# Reshaping a nanobody against IGFBP-5

The nanobody covers a surface of helix, short strands and loops on the thyroglobulin type-1 domain of human insulin-like growth factor-binding protein 5 (IGFBP-5).

Target sequence: QGPCRRHMEASLQELKASPRMVPRAVYLPNCDRKGFYKRKQCKPSRGRKRGICWCVDKYGMKLPGMEYVDGDFQC

Starting nanobody: EVQLVESGGGVVQPGGSLRLSCAASGFTFSIYTMYWYRQAAGIERELIARIFPGGSTEYVDSVKGRFTISRDNSENTMYLQMNSLRAEDTGLYYCAAGRMRIYEPPIETYWGQGTLVTVSS

Backbone model:
């Protein structure tokens, strides 16, 4: 079981145990078919059509030099 | 200002040992997950071990049984004990810090400059 899948399952268990969700958009990691993190991670954001996105390695850490670019964002 | 400063790198023979340290400042160390990454020549930087705030640890297969990650929250320092070193362990070793939350993105991470480990006969 890959590291992203483990993170997602842990987050879901923590959400189930939480007595109340914060009104902000919930982030669950975006995993590939092998259970590693997709390079582009996104979460919904109020007032933004595309949400908030960032780049990570396959273990979920943002690496130096992995920055957003304007317009058509690519990791 | 956040700083992560690695130390303890050097040149060792195969089968030797080194102990790396990562001194942290500028953030609440005890609530962050701490990471060791390494970067060999021509290869993207890869996670080798991490240690969670509660002290549980995870390792990639290539270092299990040889490397031990630890932390001392009272000294804001993380360590990597490396035993039975091999030529393929040669690389630049980076300390990193990150914090995961279920409702906020982990977009702030901190990185050190790295400490060089060379394993050669």

All structures and binding effects here are computed, not measured, and may be mistaken. Each step makes replacements in the parent, the best design so far.

## Step 1: I107P

Going by predicted binding, would I regret ordering I107P?

Prediction: No, it improves slightly. In the binder's CDR3 loop, Ile107 only grazes target Lys62, whereas proline rests against target Trp54. Binder Pro105 also gains contact with target Tyr27. Proline rings often sit well on aromatic faces, which may explain the gain. I107P is carried forward.

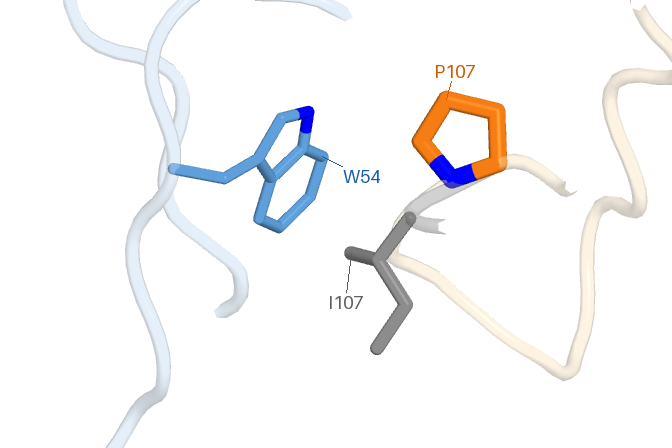
I107P beside target Trp54, with the old side chain gray, the new one orange and target residues blue. Dashes in these pictures mark polar contacts in a single prediction; the text counts only contacts that most of the models share.

## Step 2: Y35L/Y103G

With Y35L/Y103G, how would the binder fare against its parent?

Prediction: Likely far better. In CDR1, Leu35 keeps tyrosine's contact with target Met61. In CDR3, Gly103 gives up contacts with target Met21 and Ala25 but takes over from binder Ile102 a backbone-to-backbone hydrogen bond with target Tyr27. Glycine may let the backbones fit more comfortably, though neither replacement can be credited alone. Both are kept.

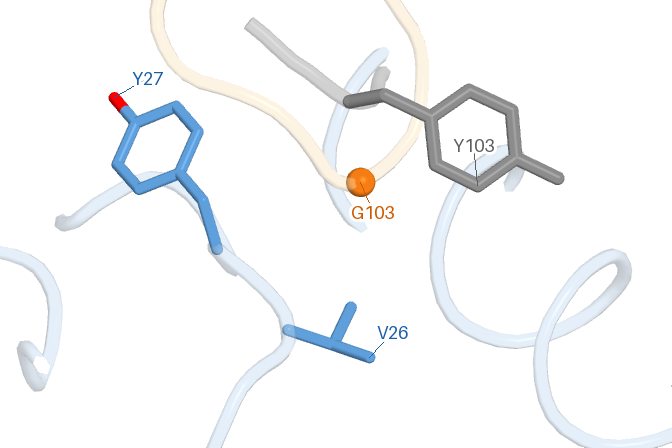
Y103G near target Val26 and Tyr27, with the old binder overlaid on the new pose.

## Step 3: I102K

True or false: would I102K boost predicted affinity?

Prediction: False; it falls steeply. Binder Ile102 lies against Ala10, Ser11 and Glu14 of the target helix, while the lysine variant cannot be placed reliably. Despite the nearby glutamate, this patch seems to prefer a nonpolar partner. The parent stays.

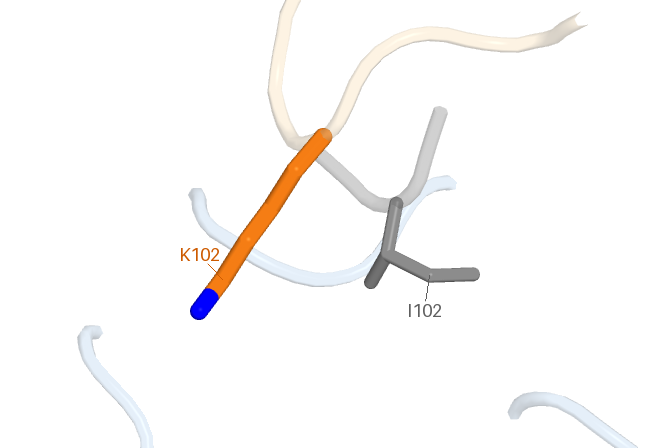
I102K, with the old binder overlaid on the new pose and no target residue close enough to draw.

## Step 4: M100F/G103R

Is M100F/G103R an order I would regret?

Prediction: Probably; modelled binding is far worse. Binder position 100 moves from target His7 to Gly60 and Met61. Arg103 trades the backbone bond with target Tyr27 for a salt bridge with Glu14. The new contacts apparently fail to compensate, though either replacement could be responsible. Neither is kept.

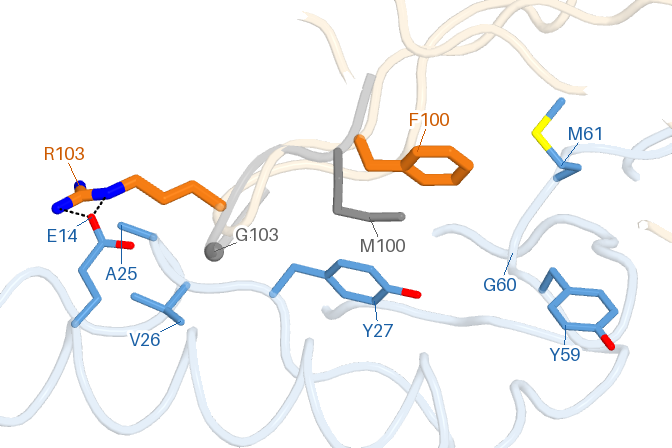
M100F/G103R with target Glu14, Tyr27, Gly60 and Met61.

## Step 5: G103Y/E108D

How would a binder carrying G103Y/E108D compare with the parent?

Prediction: Likely far worse. The restored Tyr103 hydrogen-bonds to target Glu14 and touches Met21 and Val26, but the bond with target Tyr27 returns to binder Ile102. Asp108 loses glutamate's faint contact with target Lys62. This fits a preference for glycine at 103 without isolating it. The parent stands.

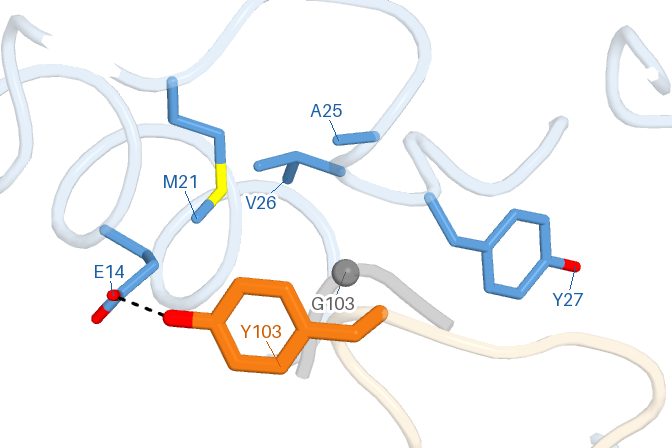
G103Y among target Glu14, Met21, Ala25, Val26 and Tyr27.

## Step 6: G98I/E108Q

True or false: would G98I/E108Q raise computed affinity?

Prediction: False; it stays about level. In CDR3, Ile98 presses on target Met61, which glycine only brushes, and Gln108 loses the marginal contact with target Lys62. Binder Met100 meanwhile leaves target His7, so gains and losses may cancel. The pair is not adopted.

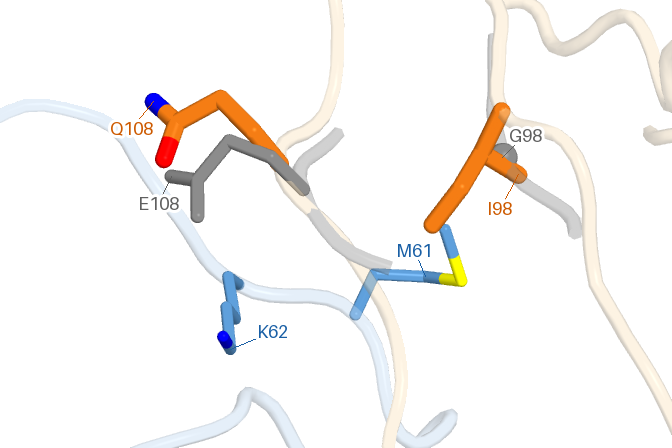
G98I/E108Q beside target Met61 and Lys62.

## Step 7: L35D

Would I be sorry to order L35D?

Prediction: Probably; expected binding drops sharply. Binder Leu35 sits against target Met61, which aspartate scarcely reaches, and the bond from binder Gly103 to target Tyr27 also disappears. A short, charged side chain is presumably a poor match for nonpolar methionine. Leucine remains.

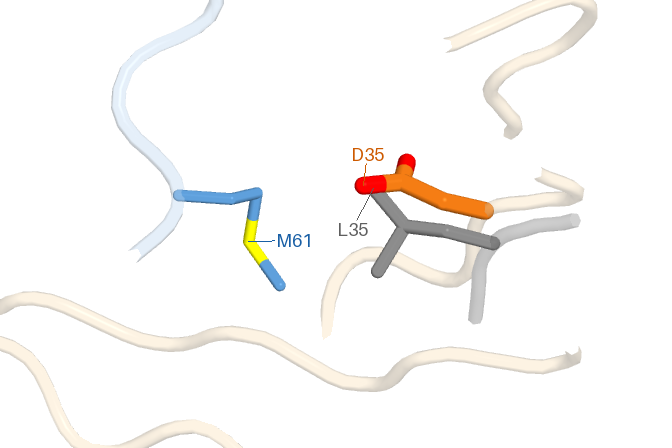
L35D next to target Met61.

## Step 8: G103D/E104M

Were the binder to carry G103D/E104M, how would it fare?

Prediction: Likely far worse than the parent. Asp103 loses the backbone bond with target Tyr27 and merely skims Ala25. Met104 finds no stable partner, where glutamate lightly touches target Tyr27. Losing glycine's flexibility is a plausible cause, but the second replacement clouds the reading. Both are dropped.

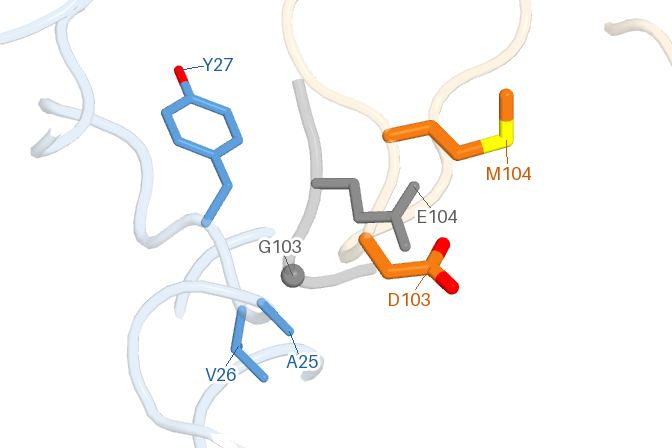
G103D/E104M near target Ala25, Val26 and Tyr27.

## Step 9: R101S/I102H

True or false: is R101S/I102H expected to strengthen binding?

Prediction: False; computed affinity falls a long way. Ser101 loses arginine's slight contact with target His7. His102 keeps target Ala10 and Glu14 but not Ser11, and binder Gly103 loses its bond with target Tyr27. Polar histidine may suit the helix poorly, although serine could also contribute. The parent is unchanged.

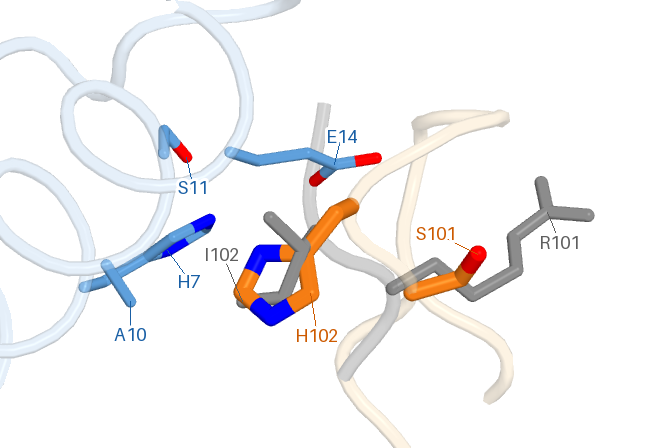
R101S/I102H with target His7, Ala10, Ser11 and Glu14.

## Step 10: P106T/P107S

Is P106T/P107S something I would regret ordering?

Prediction: Not really; modelled binding is about the same. The pose shifts, and Thr106 keeps proline's contact with target Trp54 while hydrogen-bonding to it and reaching Gln41 and Val56. Ser107 exchanges a glancing contact with target Lys62 for equally light ones with target His7, Tyr37 and Gly60. These prolines seem dispensable, but the added contacts bring no advantage, so the parent stays.

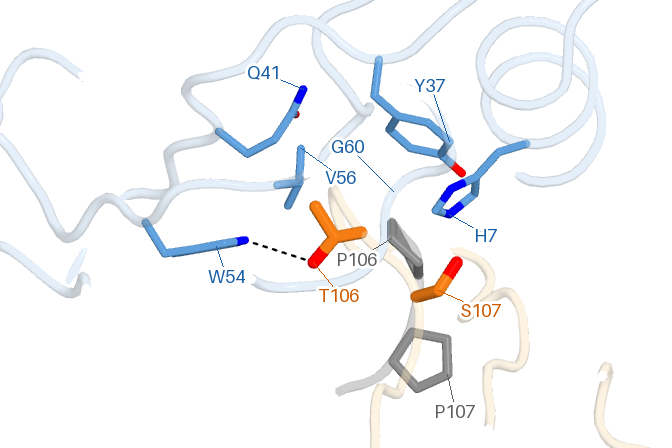
P106T/P107S near target Gln41, Trp54 and Val56, with the old binder overlaid on the new pose.

## Step 11: P106I/P107I

Where would P106I/P107I leave the binder relative to its parent?

Prediction: Likely ahead. Ile106 stays on target Trp54. Ile107, the starting residue restored, now nestles against target Tyr37 and Gly60, where proline only grazes Lys62. The backbones of binder Arg101 and Gly103 gain hydrogen bonds to target His7 and Ser11, respectively. Given step 1, the best residue at 107 seems to depend on its surroundings. This becomes the parent.

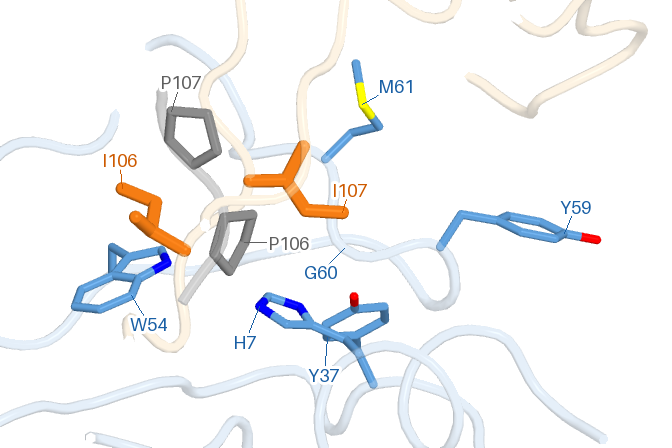
P106I/P107I near target Tyr37, Trp54 and Gly60, with the old binder overlaid on the new pose.

## Step 12: I102P

True or false: would I102P increase predicted affinity?

Prediction: False; it holds roughly steady. Proline keeps target Ala10 but gives up Ser11 and Glu14. Binder Arg101 loses its bond to target His7, and binder Glu104 its salt bridge with target Lys43. A compact nonpolar residue on Ala10 may be enough. Ile102 is retained.

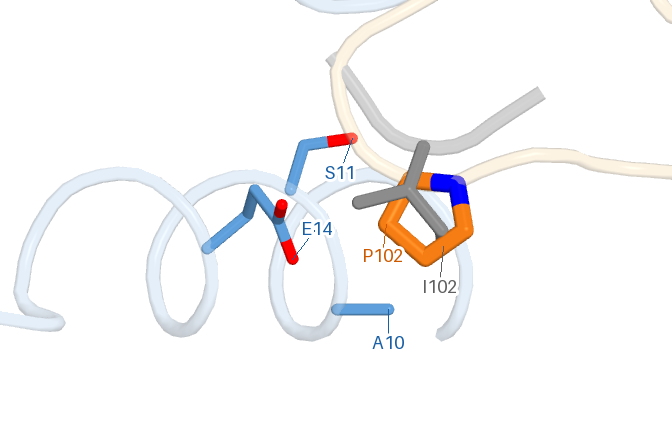
I102P beside target Ala10, Ser11 and Glu14.

## Step 13: A96V/I107H

Would ordering A96V/I107H be cause for regret?

Prediction: Probably; computed binding is much weaker. In the parent, Ala96 at the base of CDR3 just reaches target Met61, and Ile107 lies against target Tyr37 and Gly60. The variant has no dependable pose, so contacts cannot explain the loss. Neither replacement is kept.

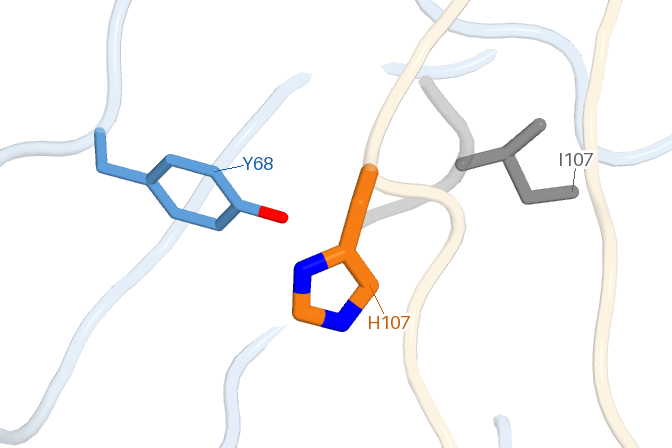
I107H with target Tyr68, the old binder overlaid on the new pose.

## Step 14: R101Y

How would the binder fare with R101Y?

Prediction: Likely far worse than the parent. Arginine's backbone bond to target His7 gives way to a faint contact, and binder Gly103 and Glu104 lose backbone bonds to the target helix. Step 12 loses the Arg101 bond without cost, so wider disturbance of the loop is a likelier cause. Arg101 stays.

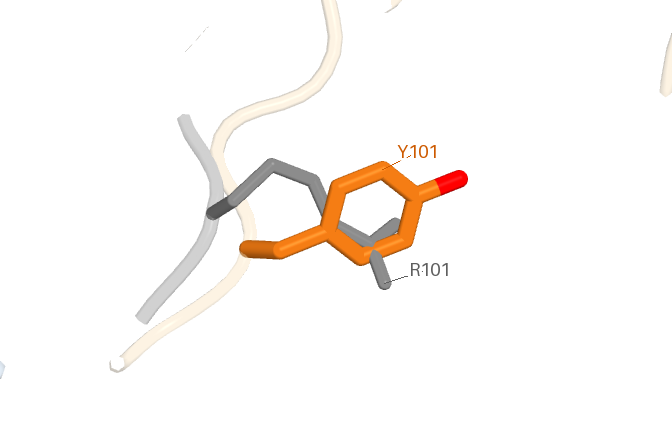
R101Y, with no target residue near enough to be drawn.

## Step 15: L35I/M100N

True or false: would L35I/M100N tighten modelled binding?

Prediction: False; it weakens greatly. The parent's Leu35 and Met100 rest on target Met61 and His7, respectively, but this variant's placement is uncertain. Altered branching at 35 or polarity at 100 could be responsible. Both replacements are discarded.

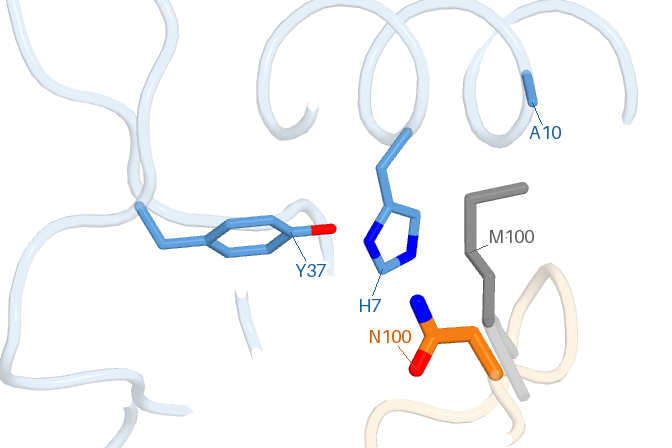
M100N near target His7, Ala10 and Tyr37.

## Step 16: M100F/E104R

Would I regret ordering M100F/E104R?

Prediction: Probably; expected binding is worse. Phe100 again leaves target His7 for Met61. Arg104 keeps a backbone bond to target His7 but loses the salt bridge with Lys43 and approaches the similarly charged target Arg24. Repulsion, the displaced side chain at 100, or both may matter. The parent is kept.

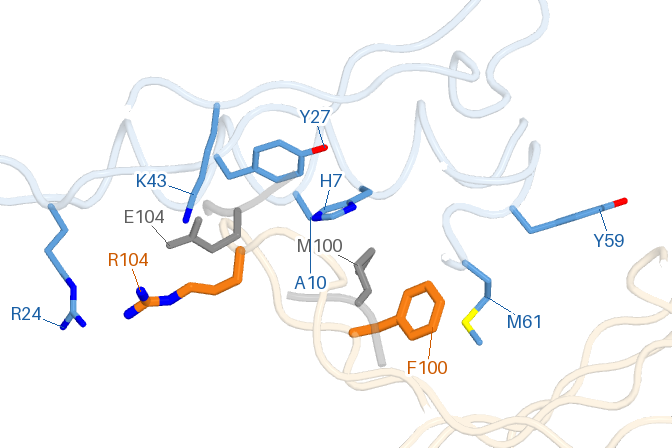
M100F/E104R among target His7, Arg24, Lys43 and Met61.

## What this target wants from a binder

The best design comes from step 11 and differs from the start by Y35L/Y103G/P106I. It is predicted to bind far better than the start, with moderate confidence in its interface.

Final nanobody: EVQLVESGGGVVQPGGSLRLSCAASGFTFSIYTMLWYRQAAGIERELIARIFPGGSTEYVDSVKGRFTISRDNSENTMYLQMNSLRAEDTGLYYCAAGRMRIGEPIIETYWGQGTLVTVSS

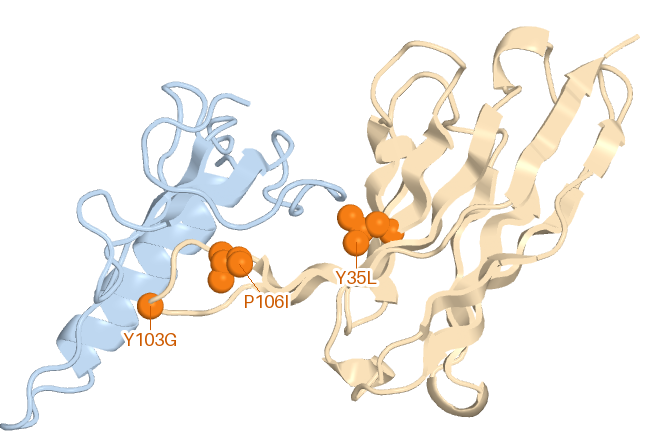
The final complex, with the target pale blue, the binder pale orange and side chains that differ from the start as orange spheres.

The predictions favor nonpolar cover for target Met61, supplied by binder Leu35 and framework Tyr37, which also hydrogen-bonds to target Asp57. Binder Leu47 and Trp111, never varied, cover target Tyr59 and Pro64.

In CDR3, they favor isoleucine or proline at 102 against the target helix, and glycine at 103 bonding to the backbone of target Tyr27. Binder Pro105 and Ile106 cover target Trp54, while Ile107 meets target Tyr37 and Gly60. Binder Met100, Arg101 and Glu104, all beside target His7, are best retained.

They disfavor aspartate at 35, lysine at 102 and tyrosine at 101. On the weaker evidence of paired replacements, they also disfavor bulky or charged residues at 103, phenylalanine or asparagine at 100, positive charge at 104 and histidine at 107.